User: The target is a DUF4365 domain-containing protein from Methylobacteriaceae, and the binder is an antibody Fv.

Target sequence: MISENWSSVSPQQIGQIAEYIARIEFAKQGFSIYIPEVDDRGVDLLIHRDDTGYVKVQVKSLRGTGYVFMRKKHFKPAPDLALCLIVFSGPSFEMFFIPSTRWLTPCGVFRDNDYPEGISAPEYGINLSRKI

Starting binder: VH: QVQLVQSGAEVKKPGSSVKVSCKASGYEFKGYFIHWVRQAPGQGLEWIGWILALINSTEYNEKFKGKATITADESTNTAYMELSSLRSEDTAVYYCARDDNDSNFAYWGQGTLVTVSS VL: DIQMTQSPSTLSASVGDRVTITCRSSQSIINPKGNNLLEWYQQKPGKAPKLLIYKGSNLQSGVPARFSGSGSGTEFTLTISSLQPDDFATYYCFQSYSTPYTFGQGTKVEVK

In silico complex, binder last:
């Protein structure tokens, strides 16, 4: 039994763990998984199965609640683009597959921010924090 | 028209349980937090917890852990709160409310009176 | 836990009066974005609470302009500039800065 000690895991390491989890979970569902050779478009993996087309996947993660975002430059809603969200609760996790087309109709937790005051680059987001 | 419609009043005996429903309409249910708040007779308001159906995530006021269980059914756009091991001090009106991220509780259910008596 | 303390507990007033209710938090409730995570609710007997003010000072849509919120950090004020018959009710402050989220004990505004 491997002991799970999350107190020593950095945010960067959590993100890397989330990518590994996504690969494992898609493999369990019978997807072929392709990893981009260079990280230049925000796409973490490409998945394919005989009954689906190819889907570009961006992986994001949270510990508990919080806000995750995808820069609009690299995340443009399309049928072949999805977000894979990994939500950690201590050593446990849940994985959510969210088509990018969800952001064609932003509402509630699904955010569409252009930041007209110029404080940040335009983004789509999921606000899973209650008013952080 | 955003609406939250709660189930009717309940009279329960000590030691039993009750499940209060909160049916949502007029919006995309799974993408909004639903909170539960109680008010004992003649008393103030007390926050119980919330659910976000999109990711099946909950958070509870520690005082109500083990007493309240909050769930949701996306197919019926309904949030539920179950109270277990009822005691007379659980007698209260229980409200559900929607959180819209820009303001806390702009939309409330009408409340459900739960009365616990021998 | 953050304690929210309202003052006064009961207030007797007449139509036309300026009414001031205070709310103190046991710690600062300003988030990193500089927003006060403080709301004011009105409740009448047998009815659900109604949101009046959010983020300390923002008037909720559909709420009369005679209501205003002020204050920051740990001390907040709800003001009714000219009390109307519809304003006799109980008022609650609420913090959503950290869990458990907490209400003040309430202030009943009643006819003098």
């Amino acid at each position: 039994m491997i002991s799970e000690n999350w107190s020593s895991v950095s945010p960067q390491q959590i993100g890397q763990i989330a990518e590994y989890i996504a690969r494992i979970e898609f493999a369990k569902q019978g997807f072929s998984i392709y990893i981009p050779e260079v990280d230049d478009r925000g796409v973490d993996l490409l998945i394919h199965r005989d009954d689906t087309g190819y889907v570009k996947v961006q992986v994001k993660s949270l510990r508990g609640t919080g806000y995750v975002f995808m820069r609009k430059k690299h995340f443009k809603p399309a049928p072949d683009l999805a977000l894979c969200l990994i939500v950690f609760s201590g050593p446990s996790f849940e994985m959510f597959f969210i088509p990018s087309t969800r952001w064609l109709t932003p509402c509630g937790v699904f955010r569409d921010n252009d930041y007209p005051e110029g404080i940040s680059a335009p983004e789509y987001g999921i606000n899973l924090s209650r008013k952080i | 028209q955003v609406q939250l419609v709660q189930s009717g009043a309940e009279v329960k005996k000590p030691g039993s349980s009750v499940k209060v429903s909160c049916k949502a309409s007029g919006y995309e249910f799974k993408g909004y937090f639903i909170h539960w708040v109680r008010q004992a007779p003649g008393q103030g308001l007390e926050w119980i917890g919330w659910i976000l159906a999109l990711i099946n995530s909950t958070e509870y006021n520690e005082k109500f852990k083990g007493k309240a269980t909050i769930t949701a059914d996306e197919s019926t756009n309904t949030a539920y709160m179950e109270l277990s091991s009822l005691r007379s001090e659980d007698t209260a009106v229980y409200y559900c409310a929607r959180d819209d991220n820009d303001s806390n509780f702009a939309y409330w259910g009408q409340g459900t009176l739960v009365t616990v008596s021998s | 836990d953050i304690q929210m303390t309202q003052s006064p507990s009961t207030l007797s007033a007449s139509v036309g009066d300026r009414v001031t209710i205070t709310c103190r938090s046991s710690q600062s409730i300003i988030n990193p974005k500089g927003n006060n995570l403080l709301e004011w609710y009105q409740q009448k007997p047998g009815k659900a609470p109604k949101l009046l003010i959010y983020k300390g000072s923002n008037l909720q849509s559909g709420v009369p302009a005679r209501f205003s919120g002020s204050g920051s950090g740990t001390e907040f004020t709800l003001t009714i500039s000219s009390l109307q018959p519809d304003d006799f009710a109980t008022y609650y402050c609420f913090q959503s800065y950290s869990t458990p989220y907490t209400f003040g004990q309430g202030t009943k505004v009643e006819v003098k």

Where do they meet?

Reply: The modelled site centres on two target loops, one running from C107 into the strand at F110, the other from L128 onward. The heavy chain (HC) makes most of the contacts, and the light chain (LC) sits by the target's R130 and K131. Every structure and effect on binding here is a computed prediction, not a measurement.

Binder residues are marked HC or LC and numbered sequentially along each chain; unmarked residues are the target's. Each candidate is built on and compared with the reference, the best design so far.

User: The first candidate changes HC I to P at position 55 and D to N at position 99. HC I55 rests against F96 and L128, and HC D99 forms a salt bridge with R130. Does this hurt binding?

Reply: Yes, predicted binding suffers badly, and no reliable pose emerges. Proline may distort CDR-H2, and asparagine lacks the charge that pairs with R130, but their effects can't be separated. The starting design remains the reference.

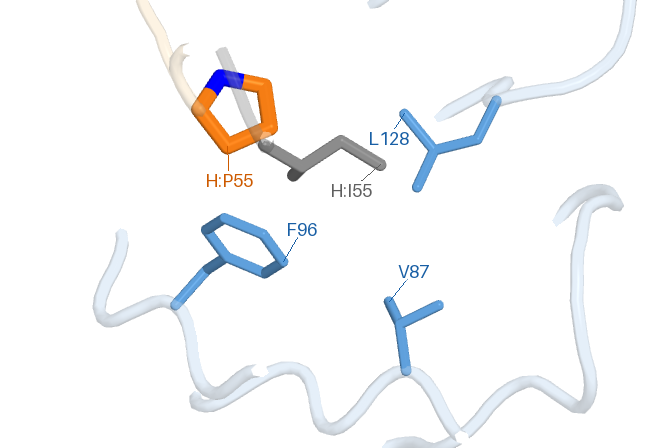
HC I to P at position 55, with the old side chain gray, the new one orange, and target V87, F96 and L128 blue. Each close-up shows one of several predicted models, with close polar atoms joined by dashes; a bond that most other predictions lack is treated as absent in the text.

User: HC N101 hydrogen-bonds to the G108 backbone. What is the expected affinity change for N to D at position 101?

Reply: An increase is expected, so this becomes the reference. HC D101 forms a salt bridge with R111, while HC L37's light-chain namesake is not involved in that pairing and LC L37 loses contact with K131. Matching a positive target residue with an acid probably outweighs the lost contacts.

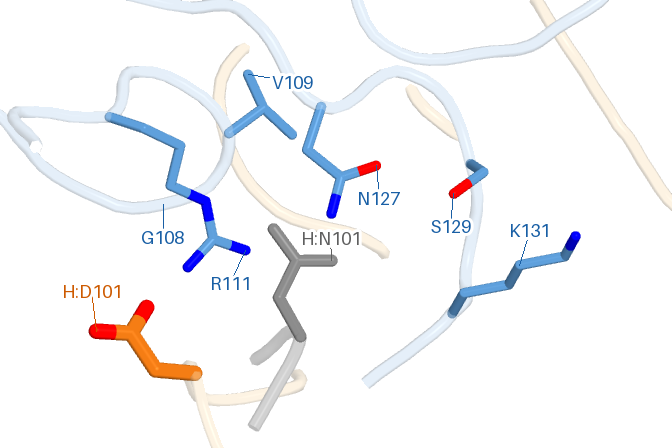
HC N to D at position 101, near G108, V109 and R111.

User: HC Y32 lies against C107 and G108 and hydrogen-bonds to the G108 backbone. Is Y to N at position 32 predicted to strengthen or weaken binding?

Reply: To weaken it greatly, leaving no dependable pose. Asparagine is probably too short to replace the ring covering this loop.

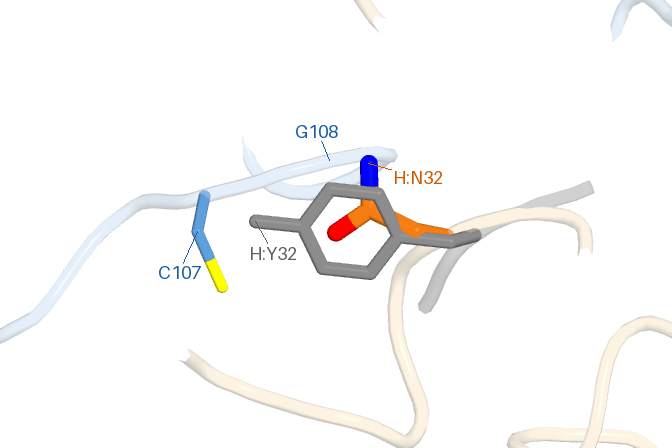
HC Y to N at position 32, beside C107 and G108.

User: Next come HC D to N at position 102 and N to G at position 104. Both old residues only graze I132. Does the pair reduce binding?

Reply: Yes, it reduces predicted binding. HC N102 brushes R111, HC G104 has no stable contact, and HC F33 shifts from R130 to V109. Such faint contacts at the changed positions explain little, though glycine may loosen CDR-H3.

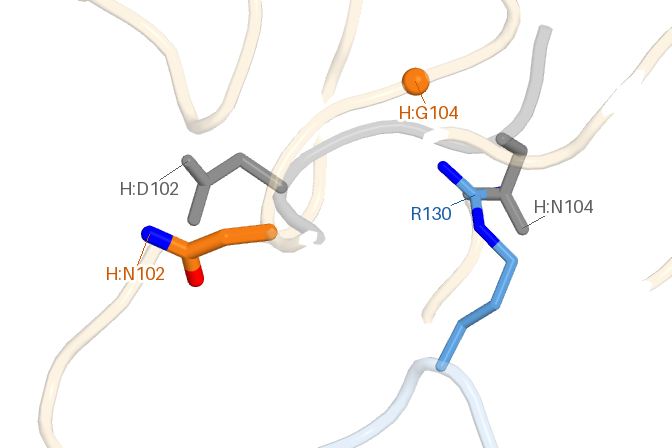
HC N to G at position 104 and D to N at position 102 near R130, with the old binder overlaid on the new pose.

User: HC G31 shares a backbone-to-backbone hydrogen bond with V109. Does G to A at position 31 hurt binding?

Reply: No, it is predicted to help, and the change joins the reference. HC A31 keeps that bond and adds contact with F110, while HC F33 settles against V109. The added methyl likely fills a small space beside the F110 ring.

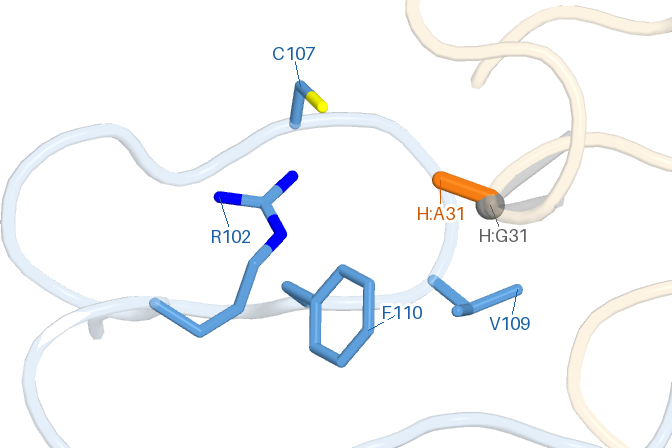
HC G to A at position 31, near C107, V109 and F110.

User: HC I55 touches F96 and L128. What affinity change is expected from I to V at position 55?

Reply: None to speak of, so the reference keeps isoleucine. HC V55 reaches both partners, and a backbone hydrogen bond appears between HC D100 and R130. This nonpolar patch seems to accept a slightly shorter branched side chain.

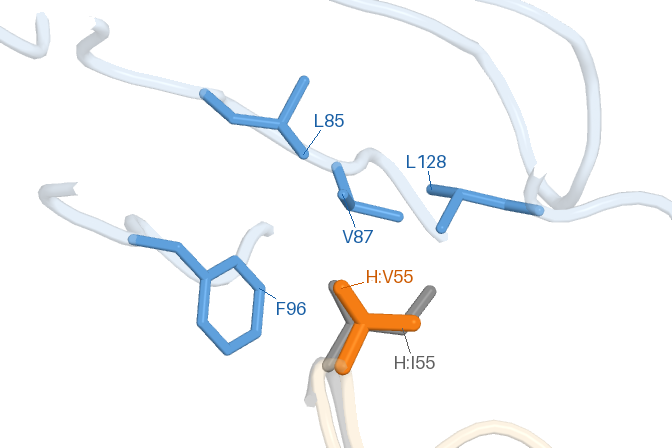
HC I to V at position 55, near V87, F96 and L128.

User: Consider HC Y to K at position 32 with L to F at position 52. HC Y32 holds C107 and G108, and HC L52 touches V109. Is binding predicted to strengthen or weaken?

Reply: To weaken sharply, with no trustworthy pose. Lysine may substitute poorly for a flat ring, and phenylalanine may crowd V109; either could be responsible.

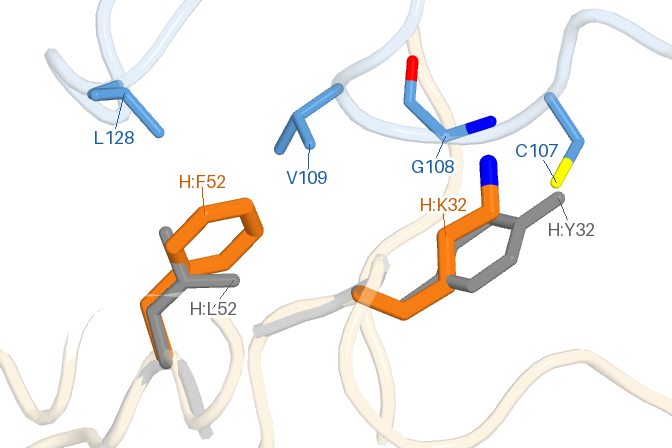
HC Y to K at position 32 and L to F at position 52, overlaid on the earlier design's pose near C107, G108 and V109.

User: LC N35 has no consistent target contact. Does N to Y at position 35 reduce binding?

Reply: No, predicted binding holds, and the reference stays. LC Y35 only skims I132, HC F33 gains contact with S129, and LC K55 leaves I132. The new ring probably buries too little surface to matter.

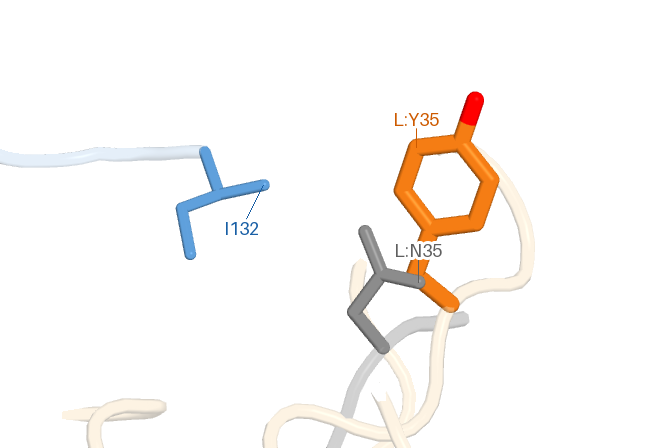
LC N to Y at position 35, beside I132.

User: Take HC Y to F at position 32 and F to S at position 33. HC Y32 covers C107 and bonds to G108, while HC F33 lies against V109 and R130. Does this hurt binding?

Reply: Yes, computed binding falls. HC F32 still touches C107 and G108 but cannot make the hydrogen bond, and HC S33 has no lasting contact. HC E28 also leaves C107, and LC N31 loses its bond to the I132 backbone. The missing hydroxyl and the missing neighbouring ring could both contribute.

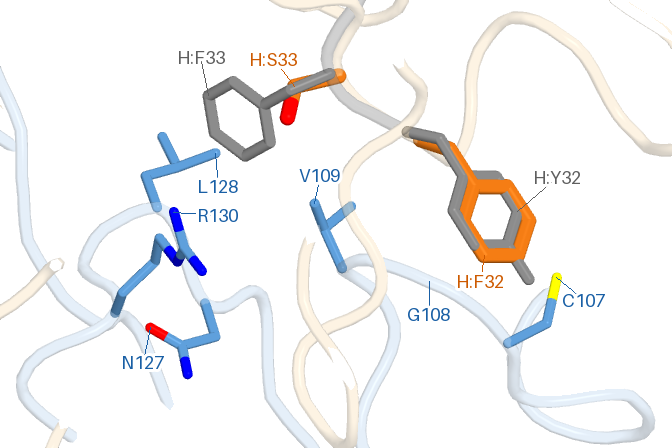
HC Y to F at position 32 and F to S at position 33, near G108, V109 and R130.

User: HC L54 leans on F110. What is the expected affinity change for L to E at position 54?

Reply: A large predicted decrease, with no convincing pose. The likely cause is the cost of stripping water from a charged side chain beside a nonpolar ring.

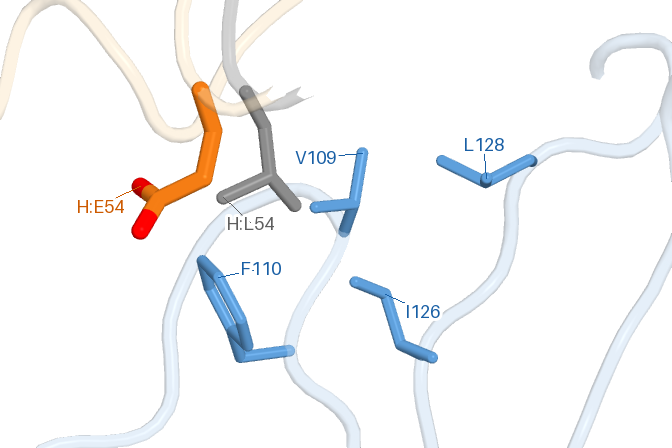
HC L to E at position 54, near V109, F110, I126 and L128.

User: Now HC Y to H at position 32 and F to Q at position 33. The tyrosine contacts C107 and G108, the phenylalanine V109 and R130. Is predicted binding stronger or weaker?

Reply: Much weaker. HC H32 touches only G108, and HC Q33 grazes K131. HC D99 switches its salt bridge from R130 to K131, and HC W50 loses R130 too. This suggests the original aromatic pair helps align the surrounding interface.

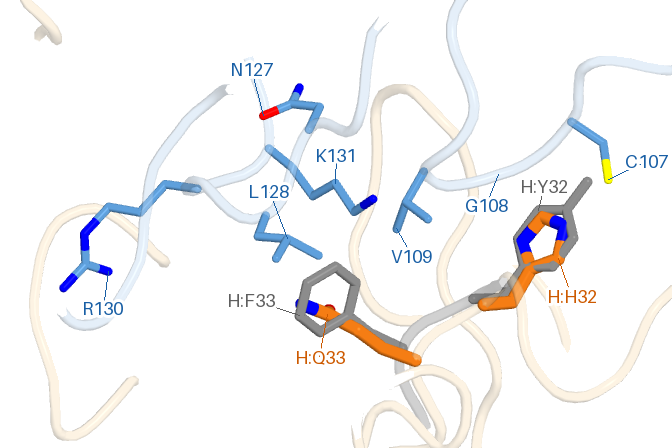
HC F to Q at position 33 and Y to H at position 32, near G108, V109, R130 and K131.

User: In the current reference, HC N104 hydrogen-bonds to R130. Does N to Q at position 104 reduce binding?

Reply: No, modelled binding stays about level, and the change is not kept. HC Q104 retains the bond, adds one to the R130 backbone and rests against that residue. HC D100 gains a backbone bond with R130 and HC D101 regains its R111 salt bridge, while LC K55 loses I132. The extra bonds may merely replace bonds to water.

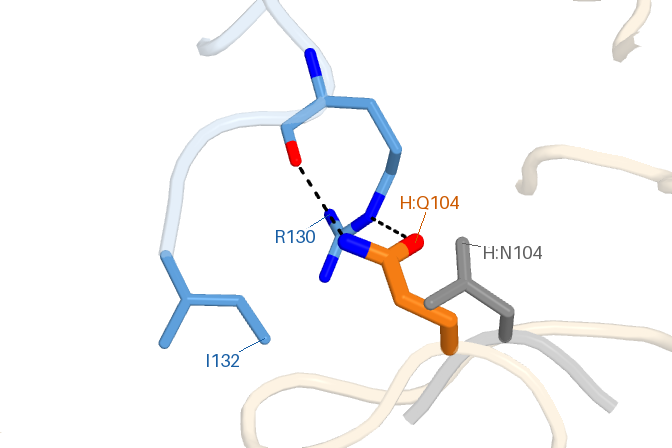
HC N to Q at position 104, near R130 and I132.

User: HC E28 forms a salt bridge with R102 and touches C107, and HC L52 meets V109. Does E to W at position 28 with L to V at position 52 hurt binding?

Reply: Yes, it is predicted to hurt. HC W28 lies against R102 and F110 without the salt bridge, and HC V52 scarcely reaches V109 and L128. Lost charge pairing, looser packing or both may explain it, despite a gained backbone bond between HC D100 and R130.

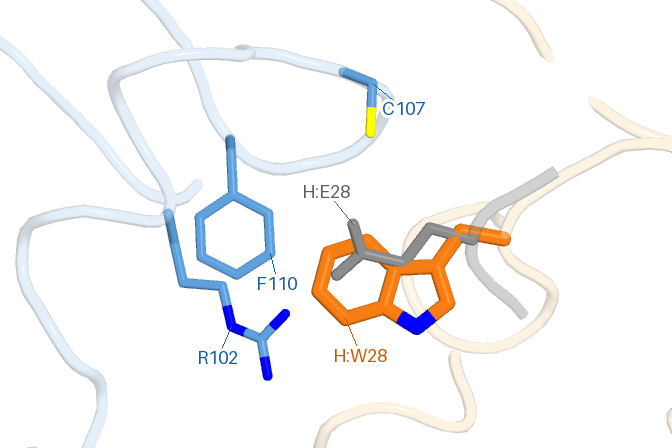
HC E to W at position 28, near R102, C107 and F110.

User: LC K33 grazes I132, and LC S96 has no regular partner. What affinity change is expected for K to Y at position 33 with S to H at position 96?

Reply: A predicted increase, and both enter the reference. LC Y33 rests on I132, and LC H96 hydrogen-bonds to the R130 backbone. HC W50 moves from R130 to T65, HC F33 adds S129, and HC D100 bonds with R130, while LC N31 and LC K55 release I132. The pair plausibly grips the target's tail better, though neither change is isolated here.

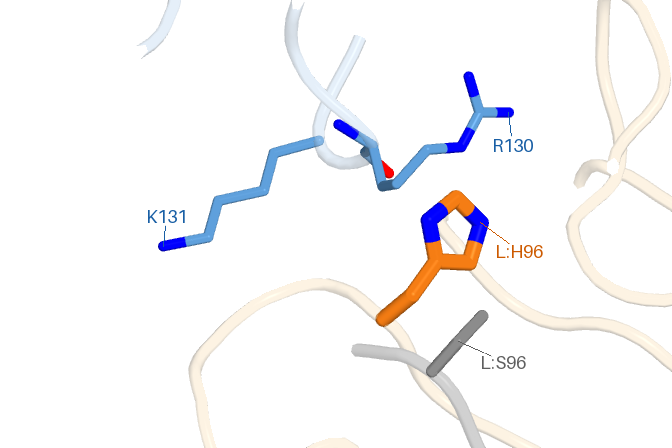
LC S to H at position 96, near R130 and K131.

User: LC H96 now bonds to the R130 backbone. Is H to W at position 96 predicted to strengthen or weaken binding?

Reply: To weaken it. LC W96 only brushes R130, LC Y33 loses I132, and LC N31 loses a bond to the K131 backbone. HC W50 returns from T65 to R130, whose backbone now bonds with LC Y101. The larger ring probably displaces the tail.

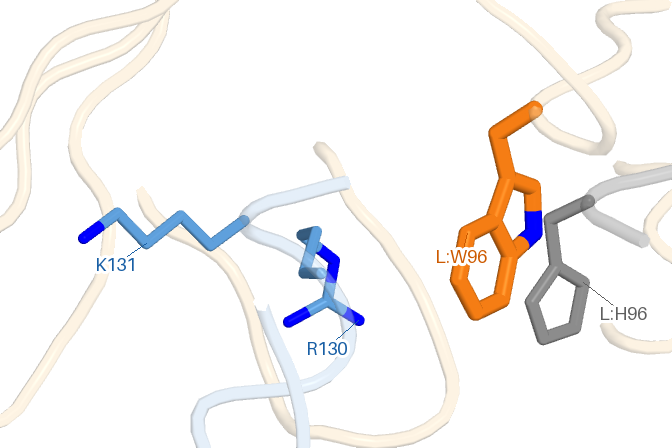
LC H to W at position 96, near R130 and K131.

User: Another candidate combines HC I to A at position 55 with LC K to N at position 55. The isoleucine contacts F96 and L128, and the lysine skims I132. Does this reduce binding?

Reply: Yes, predicted binding drops steeply. HC A55 keeps L128 but loses F96, and LC N55 finds no steady partner. HC L52 gains L128, but contacts elsewhere with T65, R130 and K131 disappear. Alanine may be too small where valine suffices, although the LC change could contribute.

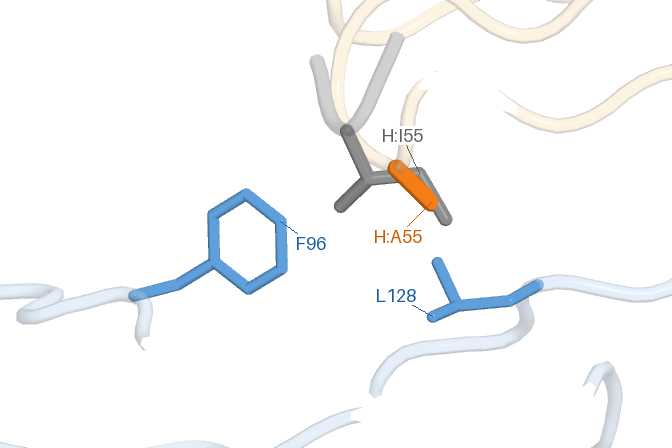
HC I to A at position 55, near F96 and L128.

User: What about HC I to R at position 55 with LC L to N at position 37? The isoleucine sits on F96 and L128, the leucine on K131. Does this hurt binding?

Reply: Yes, the predicted loss is large. HC R55 bonds to the G64 backbone, touches V87 and F96, and forms a salt bridge with E94. Yet it and HC F33 both lose L128, and LC N37 merely grazes I132, among other shifts. The new polar contacts may not repay the lost packing, but neither change can be blamed alone.

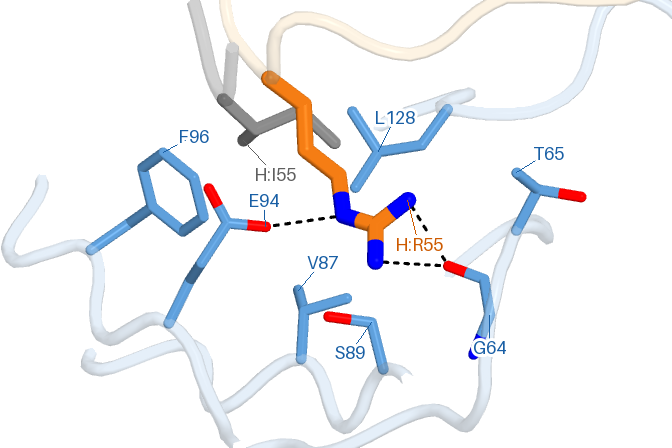
HC I to R at position 55, near G64, V87, E94, F96 and L128.

User: Which design comes out best overall?

Reply: The one carrying HC G to A at position 31 and N to D at position 101, plus LC K to Y at position 33 and S to H at position 96. Its predicted binding is far better than the starting design's, and its interface is modelled with confidence.

Final binder: VH: QVQLVQSGAEVKKPGSSVKVSCKASGYEFKAYFIHWVRQAPGQGLEWIGWILALINSTEYNEKFKGKATITADESTNTAYMELSSLRSEDTAVYYCARDDDDSNFAYWGQGTLVTVSS VL: DIQMTQSPSTLSASVGDRVTITCRSSQSIINPYGNNLLEWYQQKPGKAPKLLIYKGSNLQSGVPARFSGSGSGTEFTLTISSLQPDDFATYYCFQHYSTPYTFGQGTKVEVK

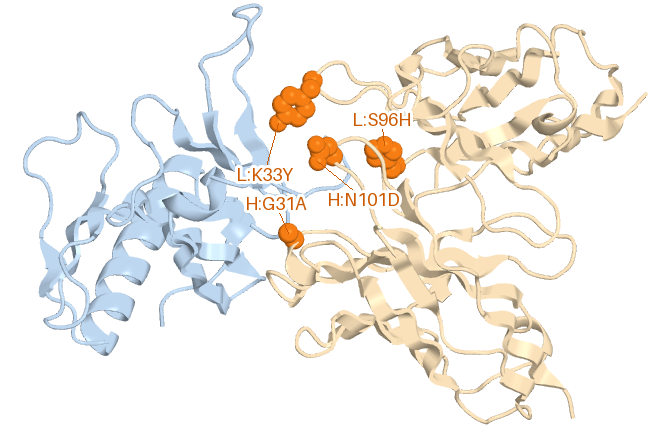
The whole final complex, with the target pale blue, the binder pale orange and the changed side chains as orange spheres.

User: What does this target want from a binder?

Reply: Along C107 to R111, the predictions favor small HC A31 beside F110, the ring and hydroxyl of HC Y32 at G108, and aromatic HC F33 spanning both loops. The nonpolar patch of F96, V109, F110 and L128 suits branched hydrophobic residues: HC L52, HC L54, and isoleucine or valine at HC position 55.

They also favor acids near the target's arginines: HC E28 at R102, HC D99 at R130 and HC D101 at R111, though that last pair shows packing and a backbone hydrogen bond in the final model instead of a salt bridge. At the tail, they favor an amide at HC position 104, with LC Y33 on I132 and LC H96 at the R130 backbone.

They disfavor charge at HC position 54, asparagine at HC position 32 and tryptophan at LC position 96. On evidence from paired changes only, they also argue against losing the HC F33 ring or placing proline, alanine or arginine at HC position 55.